# A nanobody against a Promicromonospora glycosylase, one change at a time

The starting design is a 120-residue nanobody that rests all three binding loops against helices and loops of its target, a DNA-3-methyladenine glycosylase 2 family protein from Promicromonospora.

Target sequence, possibly a single domain: MSDAPAVTPTPTWGEVFPWFREVMAEDDAWYVGQVDSKTDIGIARLADAAVTRLKSLPVGRLFPAVRRVERLDELTWPKHRLLNALHRGGCFTGDDLSYMVIAEMLSWESVGPVIVKQILEVVALEEIRASTTR

Starting nanobody: EVQLVESGGGLVQPGGSLRLSCTTSTSLSSIVVVGWYRQAPGKQRELVASITRRGRTFYADSMKGRFTISRDNARNTVFLEMNNLTTEDTAVYYCNAIAPKDRYELDDYWGQGTQVTVSS

Modelled complex:
């Protein structure tokens, strides 16, 4: 009866993704908003920034929680072809994906920015989930 | 902790060539990506080239095939071959490694930099 979970504040975009603050335009107050507000818009912005401005970095540098995922099929994929593209690229575990440089994924056959952004949106949701369920 | 030691910088005439080396304290197989960056005075540090653990290479558009990045796993060394140098290539060149910091995070590790000066 006394094991109710402690109430903790929902983290902000800037707390979960400190790199996002550094690539956004100055004076954009987005990063002080909570991650459970306008979540679809926020993860789309994160994914776009990663693909367009940070593609020389590995996924795990931007989304460290993915490394803790043992199998990528444990995540919720809105389209089967996203996970299939990862498997064809040799990514089966969170470690595999964490070490993948974003530009490497963009070089995969039949994989362009849209597919990579959608993969990164799933990964960003996992980062948010990990930050809020501690 | 990954330590990086650059070498191979120096003074060279325009049209000349240099080979930079970056030797890592840990196996290259444990490092996700090694990159060469450069910074000229008053400018932001910019990516020149990088090479992934799997050997895939990436170059900034401005290099135009003049630079080649490669790795030698046995010697834990990443090389940057720079050809047809111009005065615009004058900068401090830094080696960067992205590698596990702990169980959960990747982090950047930087060398001290090596000066490349292209001058008549």
């Amino acid at each position: 009866m006394s094991d109710a979970p402690a109430v903790t504040p929902t983290p902000t975009w800037g707390e979960v993704f400190p790199w996002f603050r550094e690539v956004m335009a100055e004076d954009d107050a987005w990063y002080v908003g909570q991650v459970d507000s306008k979540t679809d818009i926020g993860i789309a912005r994160l994914a776009d920034a990663a693909v367009t401005r940070l593609k020389s970095l590995p996924v795990g540098r931007l989304f460290p929680a993915v490394r803790r995922v043992e199998r990528l099929d444990e995540l919720t994929w809105p389209k089967h072809r996203l996970l299939n593209a990862l498997h064809r690229g040799g990514c089966f575990t969170g470690d595999d994906l964490s070490y993948m440089v974003i530009a490497e994924m963009l070089s995969w056959e039949s994989v362009g920015p849209v597919i990579v952004k959608q993969i990164l949106e799933v990964v960003a949701l996992e980062e948010i989930r990990a930050s809020t369920t501690r | 902790e990954v330590q990086l030691v650059e070498s191979g910088g120096g003074l060279v005439q325009p049209g000349g060539s240099l080979r930079l080396s970056c030797t890592t304290s840990t196996s290259l197989s444990s490092i996700v990506v090694v990159g060469w960056y450069r910074q000229a005075p008053g400018k932001q540090r910019e990516l020149v080239a990088s090479i992934t653990r799997r050997g895939r290479t990436f170059y900034a558009d401005s290099m135009k095939g003049r630079f080649t990045i490669s790795r030698d796993n046995a010697r834990n060394t990443v090389f940057l071959e720079m050809n047809n140098l111009t005065t615009e290539d004058t900068a401090v060149y830094y080696c960067n490694a992205i590698a596990p910091k702990d169980r959960y995070e990747l982090d950047d590790y930087w060398g001290q930099g090596t000066q490349v000066t292209v001058s008549s």

Numbering is sequential along each chain, not by an antibody scheme. In the nanobody's CDR3, L106 lies across the target's P58, G60 and Y99, Y104 leans on target R68, and D108 forms a salt bridge with target R61. The binder's V32, V33 and I98 also gather around P58, while CDR2 reaches the target's V101, A103, E104 and S107.

Every structure and outcome here is a computed prediction, not a laboratory measurement.

## CDR3 and the surface around target Y99

How does binding shift, if at all, with P100R? It is predicted to shift downward, so the starting design remains the running best. The binder's proline rests against target Y99. Arginine hydrogen-bonds to that tyrosine but brings positive charge close to target R67, and the backbone hydrogen bond between binder D102 and R67 disappears. Repulsion and a looser loop may both contribute.

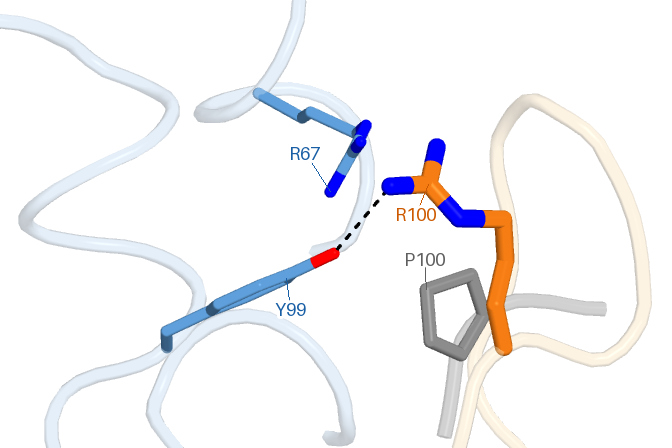
P100R beside target R67 and Y99, with the old side chain in gray, the new one in orange and target residues in blue. In every panel, a dashed line is a polar contact in that particular model; some don't hold up in repeat predictions, and the text doesn't count them.

What does L106R do to predicted binding? Decline, and a large one. Leucine covers the target's P58, G60 and Y99, whereas with arginine the nanobody cannot be placed reliably. A positive charge probably suits neither this nonpolar patch nor the target arginines bordering it.

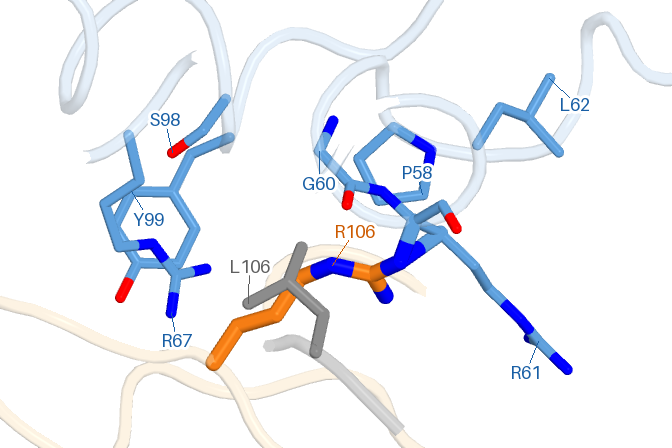
L106R among target P58, G60, R61, R67 and Y99.

Is L106G favourable or unfavourable? Strongly unfavourable in the prediction, again with no dependable binding arrangement. Glycine adds no charge but removes the side chain, which suggests that the patch leucine covers needs filling.

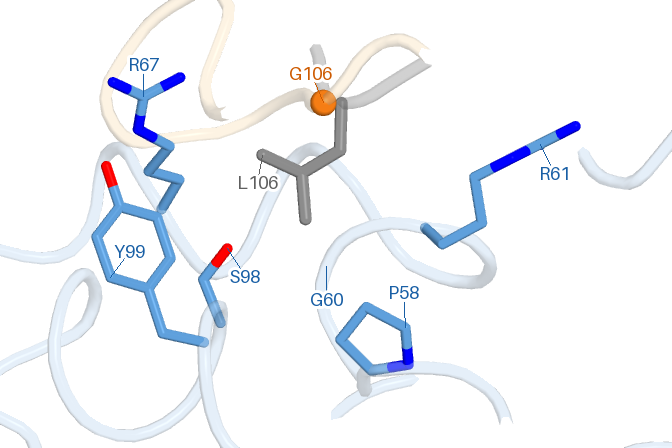
L106G laid onto the earlier design's pose, near target P58, G60 and Y99.

Which way, if any, does E105Y/L106F move binding? Upward, by prediction, and this candidate becomes the running best. The binder's E105 only grazes target R67, while tyrosine settles against target P64. Phenylalanine at 106 keeps the target's G60 and Y99, gives up P58, and adds R61, R67 and S98. Broad rings plausibly cover this surface better, though neither change can take the credit alone.

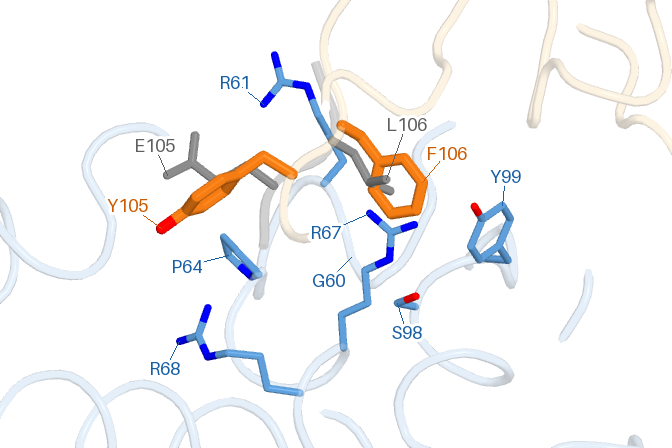
E105Y/L106F with target G60, R61, P64, R67, S98 and Y99.

## The central patch at target P58 and G60

What verdict describes the effect of V32H? Decline, predicted to be steep. This CDR1 valine nestles against target P58 and Y99, and histidine leaves the complex without a trustworthy pose. The ring may be too bulky or too polar for the spot.

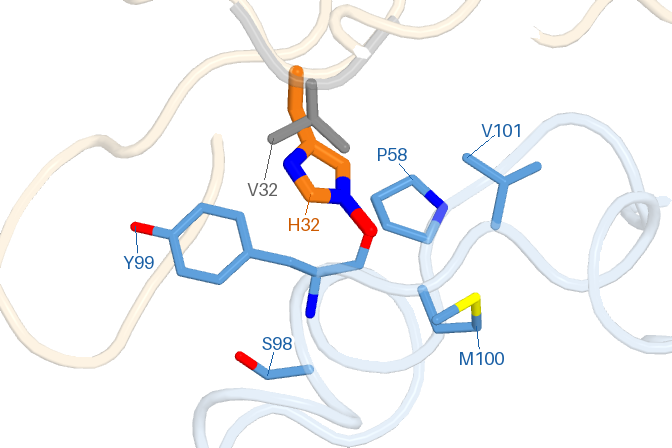
V32H near target P58, Y99 and V101.

Does F58Y/F106Y help or hurt? It is predicted to hurt badly. In the running best, F58 touches target A103 and E104, and F106 fills the central patch. Each ring gains just a hydroxyl, yet the nanobody's placement becomes uncertain. This pair alone cannot show which change is responsible.

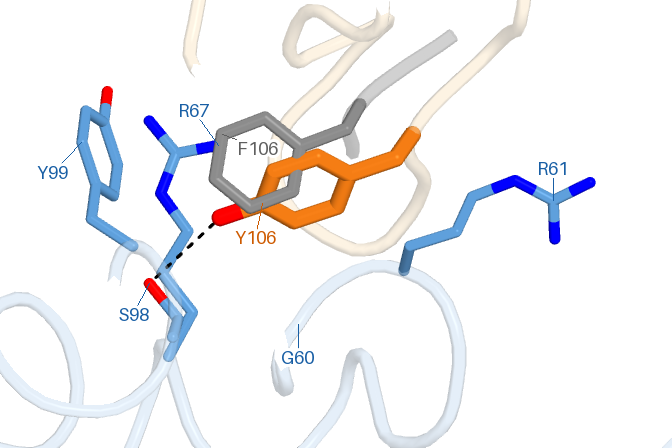
F106Y amid target G60, R61, R67, S98 and Y99.

How does binding respond to R54K/F106Q? The modelled shift is downward. Binder residue 54 only skims the target as either arginine or lysine. Glutamine at 106 hydrogen-bonds to the backbone of target R61 and S98 but loses the ring's contact with R67 and Y99. The new bonds seem not to repay the lost packing, although the two changes are not separated.

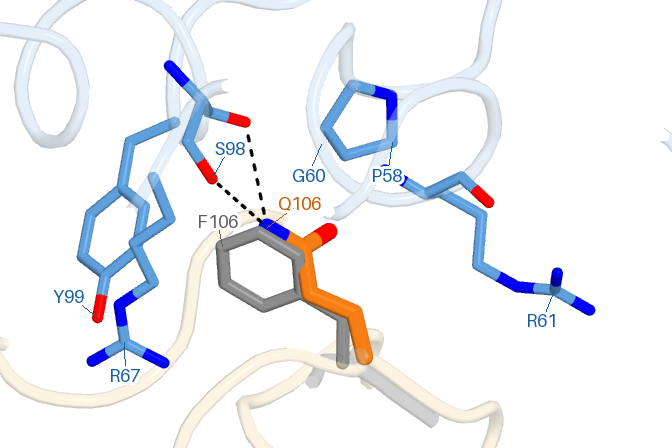
F106Q with target G60, R61, R67, S98 and Y99.

What is the consequence of Y104H/F106W? None, or nearly so, in predicted binding, and the running best keeps Y104 and F106. Histidine leans on target R68 as tyrosine does. Tryptophan trades the target's R67 and Y99 for P58 and P64 and hydrogen-bonds to the G60 backbone, while binder Y105 loses its hold on P64. Gains and losses may cancel.

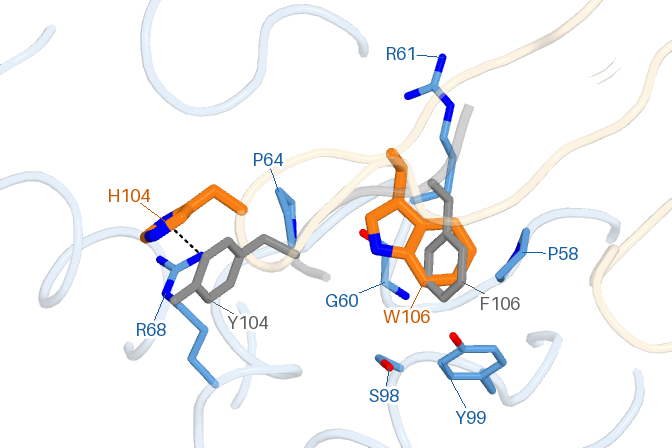
Y104H/F106W alongside target P58, G60, P64 and R68.

Is F106G good or bad for binding? Very bad, as computed. With no ring to span the target's G60, R61, R67, S98 and Y99, no convincing complex emerges. As with L106G, the likely cause is an uncovered patch, perhaps together with a floppier loop.

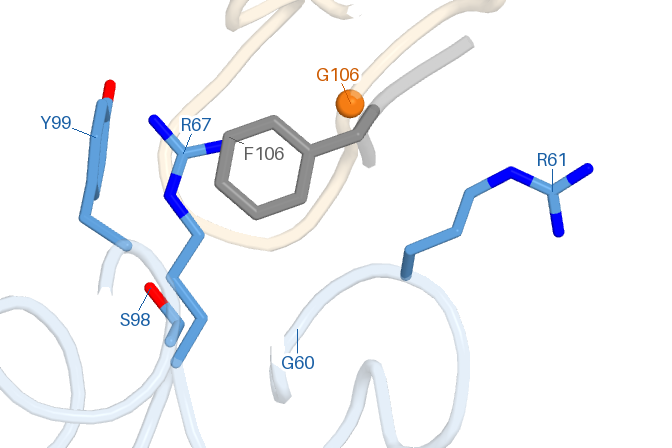
F106G laid onto the earlier design's pose, near target G60, R61 and Y99.

## CDR3 along the target's P58 to R68 stretch

Does Y104Q shift binding, and in which direction? The prediction moves upward, so Q104 joins Y105 and F106 in the running best. Tyrosine lies against target R68, while glutamine reaches both R68 and P64. A flexible, uncharged polar side chain may fit better beside this arginine. Elsewhere, binder F58 loses contact with target E104.

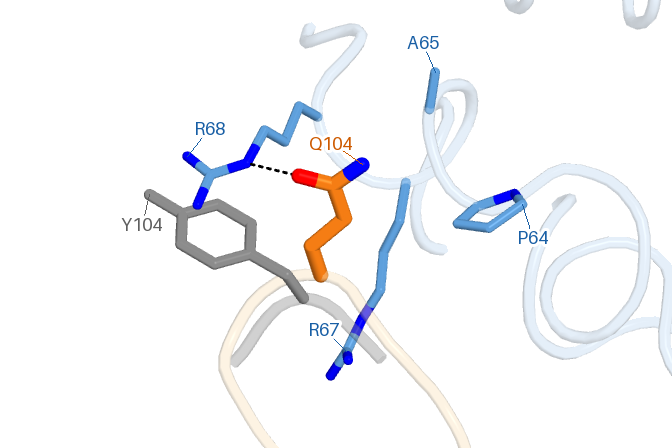
Y104Q next to target P64, A65, R67 and R68.

Which word sums up Q104L? Decline, in predicted binding. Leucine keeps the contact with target R68 but loses P64. It is close to glutamine in size, so the amide's reach or hydrogen-bonding ability probably matters more than simply being smaller than tyrosine.

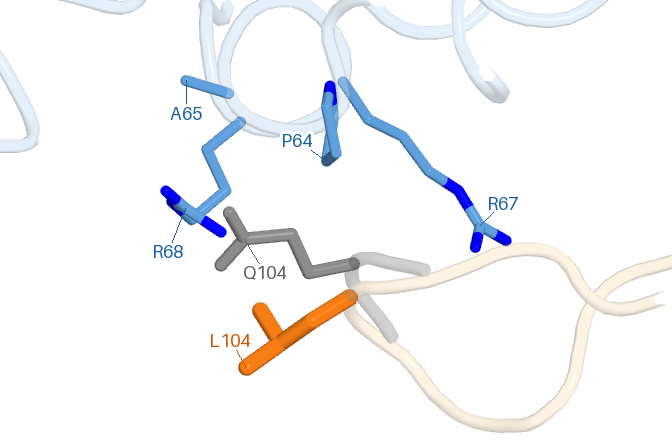
Q104L next to target P64, A65, R67 and R68.

Is F106Y on its own favourable or unfavourable? Sharply unfavourable, the prediction says, with no reliable docking. The hydroxyl at 106 could therefore account for the earlier F58Y/F106Y result. Phenylalanine's place among target G60, R61, R67, S98 and Y99 may offer no room or partner for a polar tip. Size alone is an unlikely explanation, since the tryptophan candidate holds level.

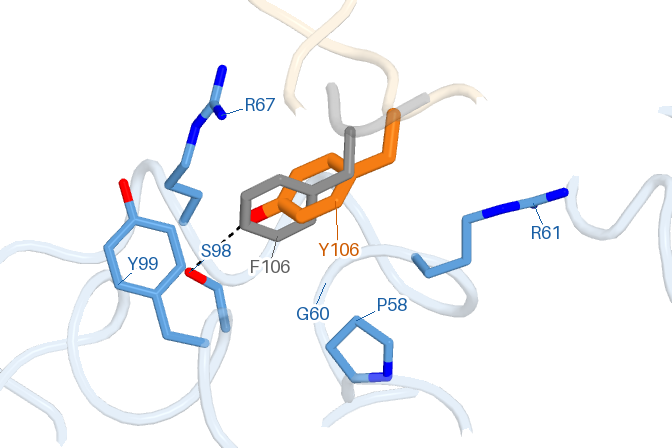
F106Y surrounded by target P58, G60, R61, R67, S98 and Y99.

Where does I98M take binding? Far downward, as modelled. The binder's isoleucine sits against target P58, and with methionine the binding mode is unresolved. A compact, branched side chain may brace this spot better than a long, flexible one, but there are no dependable new contacts to confirm it.

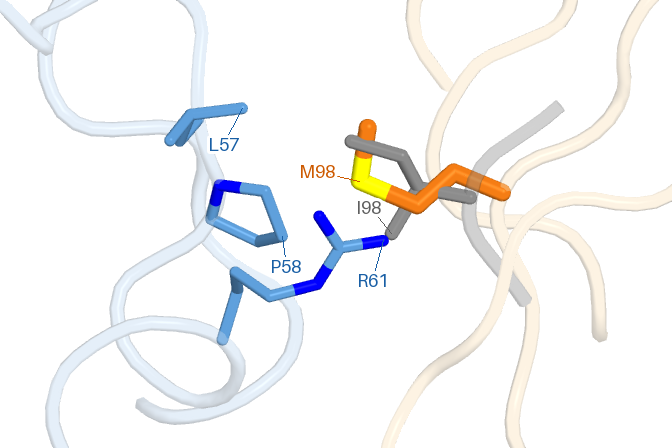
I98M beside target L57, P58 and R61.

## CDR2 and the helix at target A103 to S107

What comes of R56F? Improvement is predicted, and this candidate becomes the running best. The binder's arginine rests on target E104, whereas phenylalanine spreads over A103, E104 and S107. Covering the helix face apparently outweighs giving up a positive charge near E104, along with binder T52's hydrogen bond to that glutamate and binder P100's contact with target Y99.

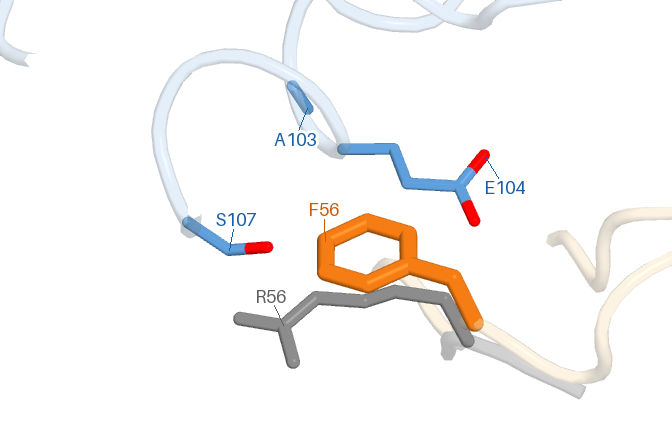
R56F against target A103, E104 and S107.

Does F56H/I98M work for or against binding? Heavily against it in the prediction, so neither change is kept. Histidine retains target A103 and E104 but loses S107, and binder T52 regains its hydrogen bond. Methionine touches target R61 as well as P58, while binder V33 and F58 lose target V101 and K55, respectively. These modest differences do not readily explain so large a drop. I98M is a suspect given its earlier result, but F56H is untested alone.

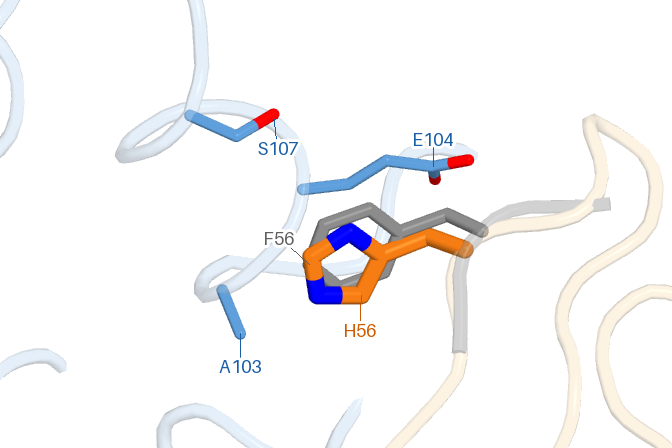
F56H against target A103, E104 and S107.

## The whole interface

The best design overall carries R56F/Y104Q/E105Y/L106F. It is predicted to bind far better than the start, with a confidently modelled interface.

Final nanobody: EVQLVESGGGLVQPGGSLRLSCTTSTSLSSIVVVGWYRQAPGKQRELVASITRRGFTFYADSMKGRFTISRDNARNTVFLEMNNLTTEDTAVYYCNAIAPKDRQYFDDYWGQGTQVTVSS

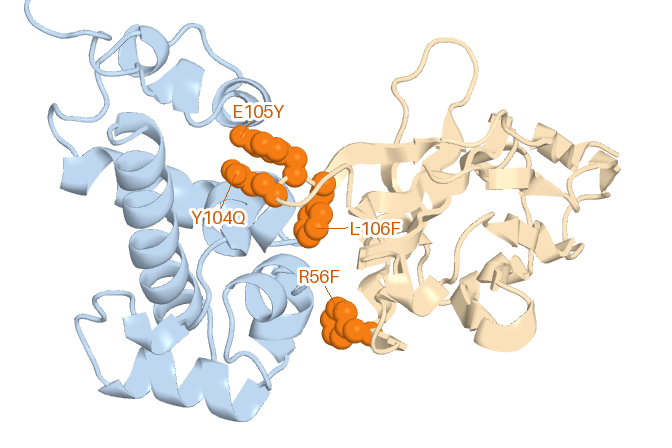
The whole final complex, with the target in pale blue, the binder in pale orange and side chains that differ from the start as orange spheres.

The predictions favour a substantial nonpolar side chain at binder position 106, with phenylalanine spanning target G60, R61, R67, S98 and Y99. Beside it, they favour keeping the compact, branched V32 and I98 against target P58. Along the arginine-rich helix, they prefer glutamine at 104, which hydrogen-bonds to target R68 in the final complex, accompanied by Y105 on target P64 and the unchanged salt bridge from D108 to target R61. In CDR2, they favour phenylalanine at 56 across target A103, E104 and S107.

They argue against glycine, arginine or tyrosine at binder position 106, arginine at 100, leucine at 104, histidine at 32 and methionine at 98. This target appears to want closely fitted nonpolar side chains at the centre, and no added positive charge beside its own arginines.